Scientist: The target is a C-type lectin domain-containing protein from Acanthomorphata: EERADVEEAQAPDKQLFLCVSPVRFSFCPDGWFKHGARCFRFVNSPMSWHNAEEYCNSLGAQLPSASNPSEYRFLQQLTQTASQTTAWLGGFYLQSRWMWIDRQGFYYANWYSQATATSYPCIYLNSNKGWSNANCNTNLRFICSVSPGSC

The starting binder is a nanobody, numbered sequentially rather than by an antibody scheme: QVQLVESGGGSVQAGGSLRLSCAASGKISSVLQYGWFRQAPGKEREGVAALNVDSGKPYYADSVKGRFTVSLDNAKNTVYLQMNSLKPEDTALYYCAAAEASFNGFDTGIEYDYWGQGTQVTVSA

This is the structural model for those sequences.
Amino acid sequence: EERADVEEAQAPDKQLFLCVSPVRFSFCPDGWFKHGARCFRFVNSPMSWHNAEEYCNSLGAQLPSASNPSEYRFLQQLTQTASQTTAWLGGFYLQSRWMWIDRQGFYYANWYSQATATSYPCIYLNSNKGWSNANCNTNLRFICSVSPGSC
Amino acid sequence: QVQLVESGGGSVQAGGSLRLSCAASGKISSVLQYGWFRQAPGKEREGVAALNVDSGKPYYADSVKGRFTVSLDNAKNTVYLQMNSLKPEDTALYYCAAAEASFNGFDTGIEYDYWGQGTQVTVSA
């Protein structure tokens, strides 16, 4: 049986995700919140969708998918806890299809409203409604996610 | 929560001026853009002016360019819409709105998060 006997990172803007095995020692670093197998962090610095994804990537994370109602509700709650109403998610429109940047399949849908996808190809959540799409150049706060297995 | 309260509406003859005010309160630090919208009876709500909070850059609908000016008093957290050379076509219910998003223009594709109750502007011929 392995023990999770490790120290957290010291860099000011970096998070270390400690990979532990077996699964009974999974945890998220300070400032990240666990839901299912993933860790999530709300980022209070507004950015375009692409810049937000690059920011998440610098932390070893990505903009999140929401593949079921439980995941979507958790993301809404995280946004509300940050006292915000909206946040970028990892959904984008490419060649007539919606996709998640974290490579989860786009099978679950929770649209509140859906504008023309070619003009508004990026998905954002609303903290009290289903998700919608927007112009990807819009500056919006966002959520980063990482799976522990990505180590 | 952001609360928005408009004032300054009223009746004026064509060619006149009015200044609308929108007092913002609550968690206004999250606001990135303010907007003024208007809706005439039987018509869809349309954007009139918007102001990016950080850059101070304004945006105007073509129908009001050169006549209307949007501004923000950060000390009072109040957004103004100065309306000059008013026309009967400007008659509408005017709304102040605030968003936790910003864009160079009106067209974010994101609904503004917070809205006031509106203030009526009536311009008689």

How does it sit?

Colleague: All structures and outcomes here are predictions, unchecked by experiment. In CDR1, Lys27 and Leu32 rest against target Ser83 and Pro46, and Ser30's backbone hydrogen-bonds to target Arg141. In CDR3, Glu100 bonds to target Thr85, while Ser102 and Thr108 pair backbones with target Asn139 and Asn135. Phe103 lies against target Asn135 and Asn137, and Ile110 against target Tyr124, Ala134 and Thr138.

Scientist: In the first trial, which way does Glu100→Arg move binding?

Colleague: Sharply downward, most likely. Glutamate bonds to target Thr85's backbone and side chain; with arginine, no reliable pose emerges. A long, positive hydrogen-bond donor probably cannot replace that acceptor.

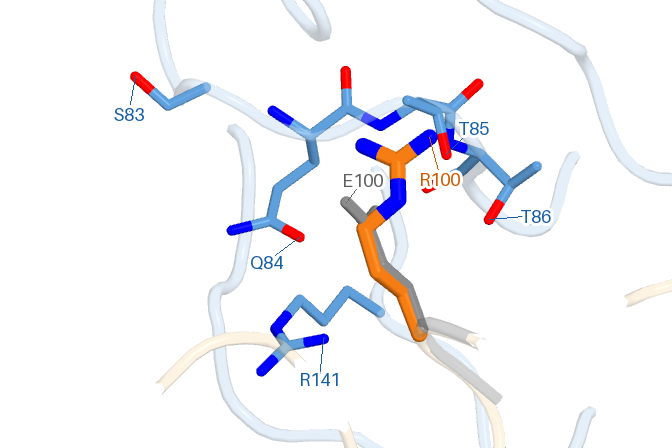
Glu100→Arg overlaid on the earlier pose, with the old side chain gray, the new one orange and target residues, including Thr85 and Arg141, blue. In every panel, a dashed line is a polar contact in that particular model; the text counts only contacts that most of the models share.

Scientist: Is Glu100→Trp + Phe103→Tyr better, worse or tied?

Colleague: Better, by prediction, so both mutations carry forward. Tryptophan gives up glutamate's bonds to target Thr85 but lies against target Gln84 and Thr85, its backbone bonding to target Arg141. Tyr103 keeps the ring contacts and adds a hydrogen bond to target Asn135. Neither mutation can be credited alone.

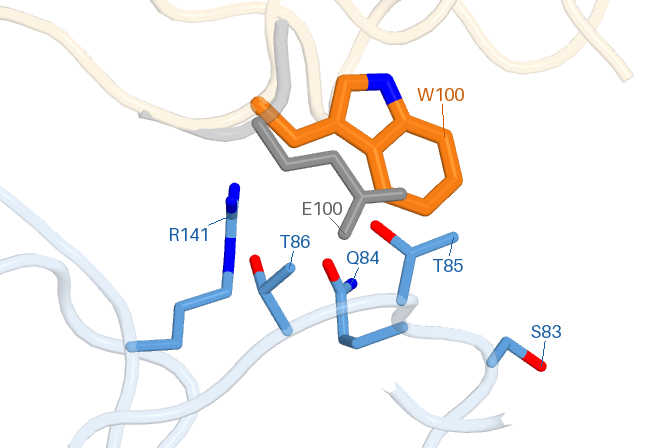
Glu100→Trp beside target Gln84, Thr85 and Arg141.

Scientist: Is Ser30→Arg + Ser102→Ala + Asp113→Leu stronger or weaker than the best design so far?

Colleague: Much weaker, as modelled, with no dependable placement. The mutations remove the hydroxyls of Ser30 and Ser102, which bond to target Gln84 and Asn139, and CDR3's Asp113, which grazes target Thr85. Lost polar contacts may matter, but the blame cannot be divided.

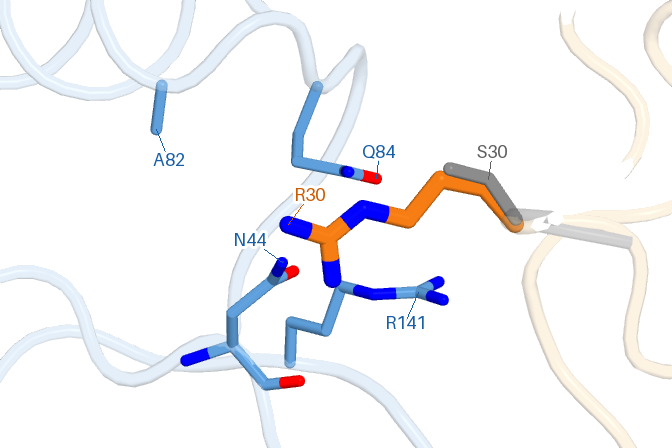
Ser30→Arg overlaid on the earlier pose, near target Gln84 and Arg141.

Scientist: Does Ala99→Ser + Trp100→Glu + Thr108→Ser make a better binder?

Colleague: Yes, a far better one in the prediction, and it becomes the best design so far. Replacing tryptophan, Glu100 bonds to the backbones and side chains of target Thr85 and Thr86, a good match for a carboxylate. Ser108 pairs backbones with target Asn135, which Thr108 only brushes in the preceding design. Position 99 has no lasting contact either way. The binder's Asp107 gains a backbone bond to target Tyr120, while Ser30 loses its bond to target Gln84. The gain belongs to the mutations as a set.

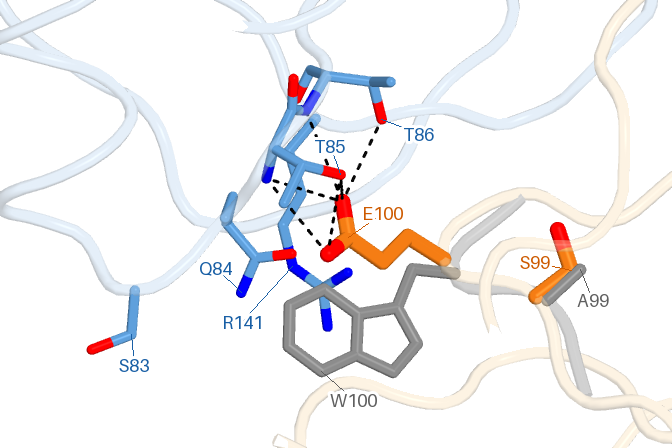
Trp100→Glu and Ala99→Ser, with target Gln84, Thr85 and Thr86.

Scientist: Does Ser30→Tyr bring stronger binding?

Colleague: No, predicted binding weakens. This CDR1 position keeps its backbone bond to target Arg141, and the ring adds contact with target Ser83 and Gln84. Asp107's bond to target Tyr120 switches from backbone to side chain. The contacts don't clearly explain the loss.

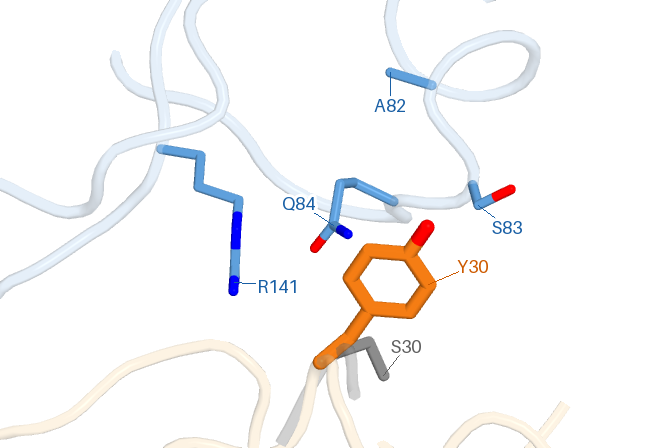
Ser30→Tyr near target Ser83, Gln84 and Arg141.

Scientist: With Ser30→Thr, is binding increased, decreased or unchanged?

Colleague: Essentially unchanged in the model, so serine stays. Threonine keeps the backbone bond to target Arg141 and adds contact with target Gln84. The position seems to tolerate a small side chain better than a large ring.

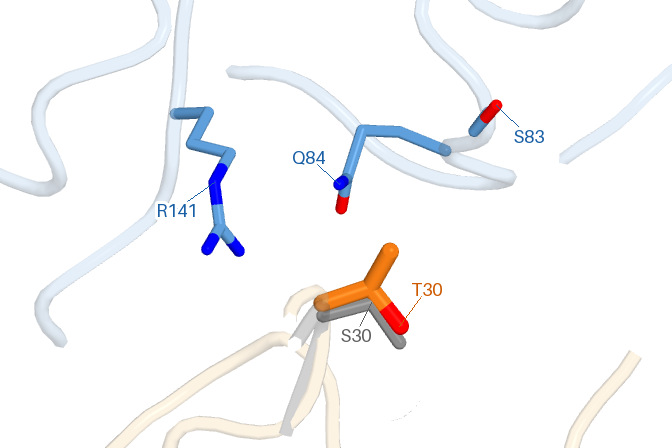
Ser30→Thr near target Gln84 and Arg141.

Scientist: Suppose the best design so far acquires Glu100→Asp + Ala101→Leu + Tyr103→Phe. Where does binding go?

Colleague: Steeply downward, most likely, and the pose becomes uncertain. Aspartate may fall short of target Thr85 and Thr86. Leucine may crowd target Thr138, Asn139 and Leu140, which alanine just skims. Phenylalanine lacks a hydroxyl to offer target Asn135. Any of these could contribute.

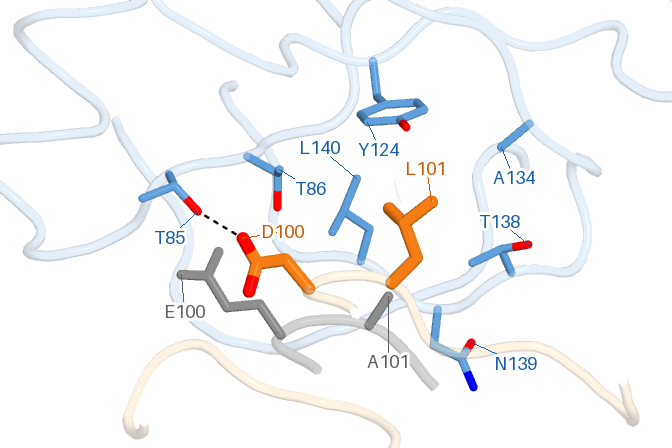
Glu100→Asp and Ala101→Leu among target Thr85, Thr86, Thr138 and Leu140.

Scientist: How would you tag Gly109→Val: better, worse or tie?

Colleague: Far worse, by prediction. This CDR3 glycine sits lightly against target Tyr120, Tyr124, Asn133 and Ala134. Valine holds no lasting contact, and the binder loses Tyr103's and Ser108's bonds to target Asn135 and Asp107's to target Tyr120. The loop probably needs glycine's small size or backbone freedom.

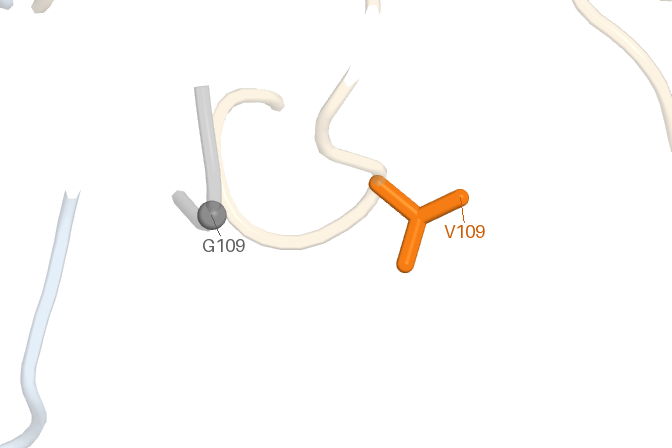
Gly109→Val, with the old binder overlaid on the new pose and no target residue close enough to draw.

Scientist: Stronger or weaker with Ser29→Pro + Ser102→Ile?

Colleague: Predicted to be much weaker, without a trustworthy pose. CDR1's Ser29 only grazes target Arg141, but Ser102 bonds to target Asn139 through both backbone and side chain. Isoleucine removes that hydroxyl and proline constrains CDR1; either could be responsible.

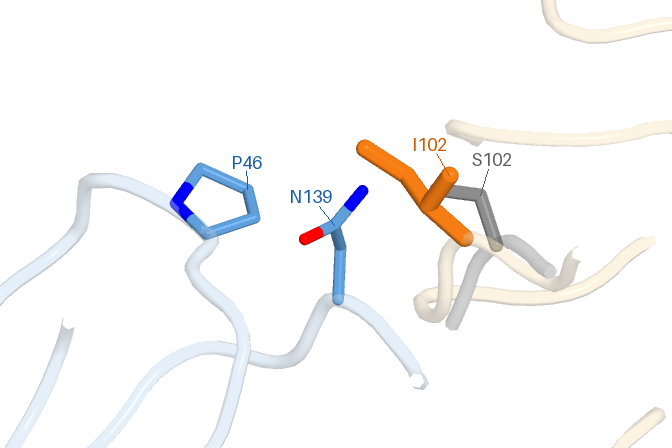
Ser102→Ile overlaid on the earlier pose, beside target Pro46 and Asn139.

Scientist: Is the Gly109→Leu version a better binder?

Colleague: No, it is expected to be far poorer. Glycine's light contacts vanish, Tyr103 loses its bond to target Asn135 and contact with target Thr138, and Asp107 loses its bond to target Tyr120. As with valine, a side chain here appears to displace the loop.

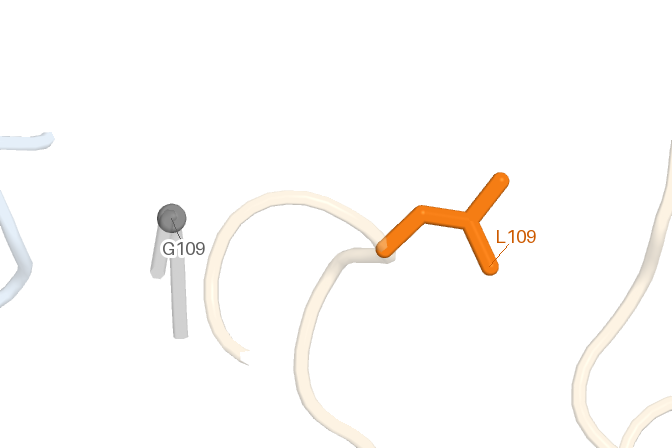
Gly109→Leu, with the old binder overlaid on the new pose and no target residue within drawing range.

Scientist: Does Ser29→Glu + Tyr103→Asn strengthen binding?

Colleague: No, modelled binding weakens. Glu29, like serine, merely brushes target Arg141, despite their opposite charges. Asn103 only skims target Thr138, giving up tyrosine's bond to target Asn135 and its ring contacts. Asp107's bond to target Tyr120 also goes. Losing the ring is a plausible cause, though it isn't isolated.

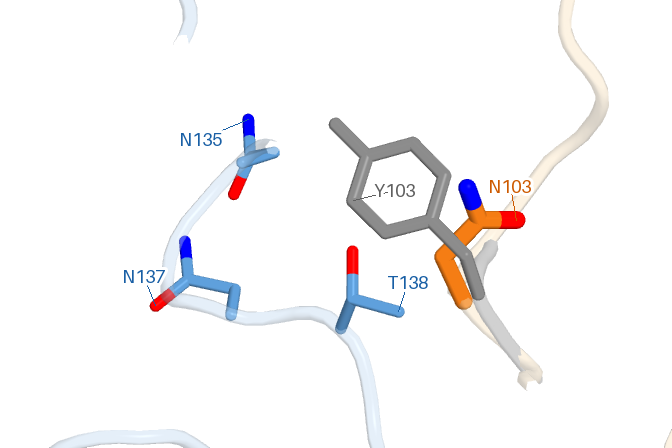
Tyr103→Asn beside target Asn135, Asn137 and Thr138.

Scientist: How do you classify the effect of Leu32→Trp + Glu100→Thr on binding?

Colleague: Greatly decreased in the prediction, with no convincing pose. Leu32 fits against target Pro46 and Arg141, where tryptophan may be too bulky. Threonine probably cannot reproduce glutamate's reach to target Thr85 and Thr86. The effects can't be separated.

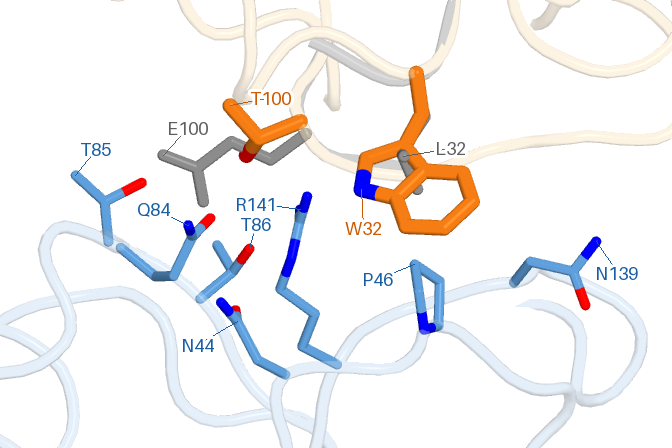
Glu100→Thr and Leu32→Trp overlaid on the earlier pose, near target Pro46, Thr85, Thr86 and Arg141.

Scientist: Which direction does binding take with Asp113→Thr?

Colleague: Upward, most likely, making this the best design so far. Aspartate's hydrogen bond to target Thr85 gives way to threonine's close packing there. Ser29 and Gly109 gain backbone bonds to target Arg141 and Tyr124, and Ile110 reaches target Leu140, though Tyr103 leaves target Asn137. Removing a negative charge near Glu100 may help the loop settle.

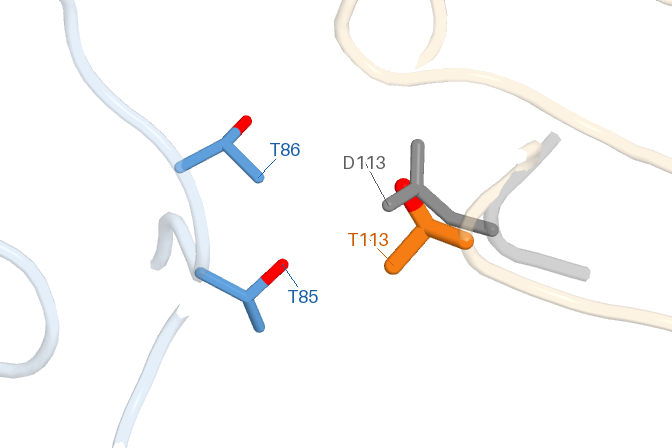
Asp113→Thr beside target Thr85 and Thr86.

Scientist: Better, worse or tie for Ser108→Lys + Gly109→Lys?

Colleague: Far worse, as computed. Position 108 loses its backbone pairing with target Asn135, and position 109 trades its bond to target Tyr124 for contact with target Ala115. Lys27, Tyr103 and Ile110 also lose contacts. This fits the earlier glycine replacements, although Lys108 may contribute.

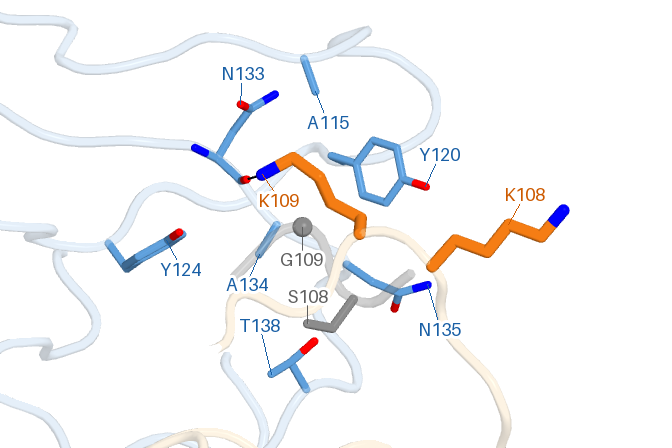
Gly109→Lys and Ser108→Lys, with target Ala115, Tyr124, Asn135 and Thr138.

Scientist: Is Ala101→Val stronger or weaker?

Colleague: Much weaker, by prediction. Valine presses against target Thr138 and Leu140, which alanine only skims, and Ser102 and Tyr103 gain contacts. However, Ser29 and Gly109 lose their backbone bonds, and Ile110 leaves target Leu140. The extra bulk may wedge the loop out of place.

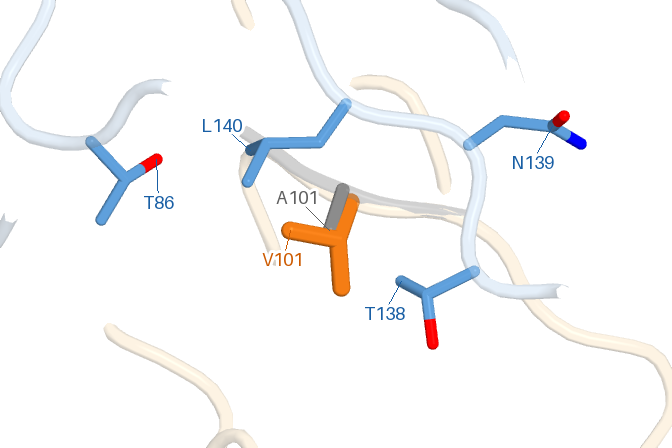
Ala101→Val beside target Thr138, Asn139 and Leu140.

Scientist: Which design is best overall?

Colleague: The one carrying Ala99→Ser + Phe103→Tyr + Thr108→Ser + Asp113→Thr, with Glu100 restored. It has a confidently modelled interface and is predicted to bind far better than the start: QVQLVESGGGSVQAGGSLRLSCAASGKISSVLQYGWFRQAPGKEREGVAALNVDSGKPYYADSVKGRFTVSLDNAKNTVYLQMNSLKPEDTALYYCAASEASYNGFDSGIEYTYWGQGTQVTVSA

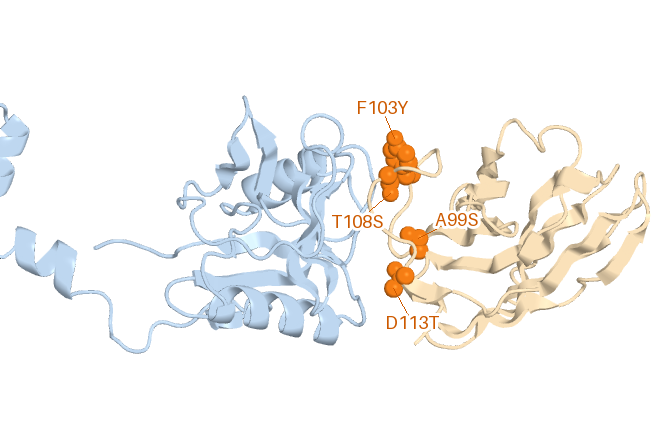
The final complex, with the target pale blue, the binder pale orange and side chains that differ from the start as orange spheres.

Scientist: So what does this target want from a binder?

Colleague: The predictions favor a close-fitting CDR3: glutamate at 100 for target Thr85 and Thr86, tyrosine at 103 for target Asn135, and threonine over aspartate at 113. The best design pairs the backbones of Ser102 and Ser108 with target Asn139 and Asn135, and sets hydrophobic Ile110 against target Tyr124 and Leu140. In CDR1, Leu32 rests on target Pro46, and serine or threonine at 30 suits the backbone bond to target Arg141.

They disfavor arginine at 100, tyrosine at 30, and added bulk at Ala101 or Gly109. Extra packing appears to be a poor trade when it costs backbone hydrogen bonds.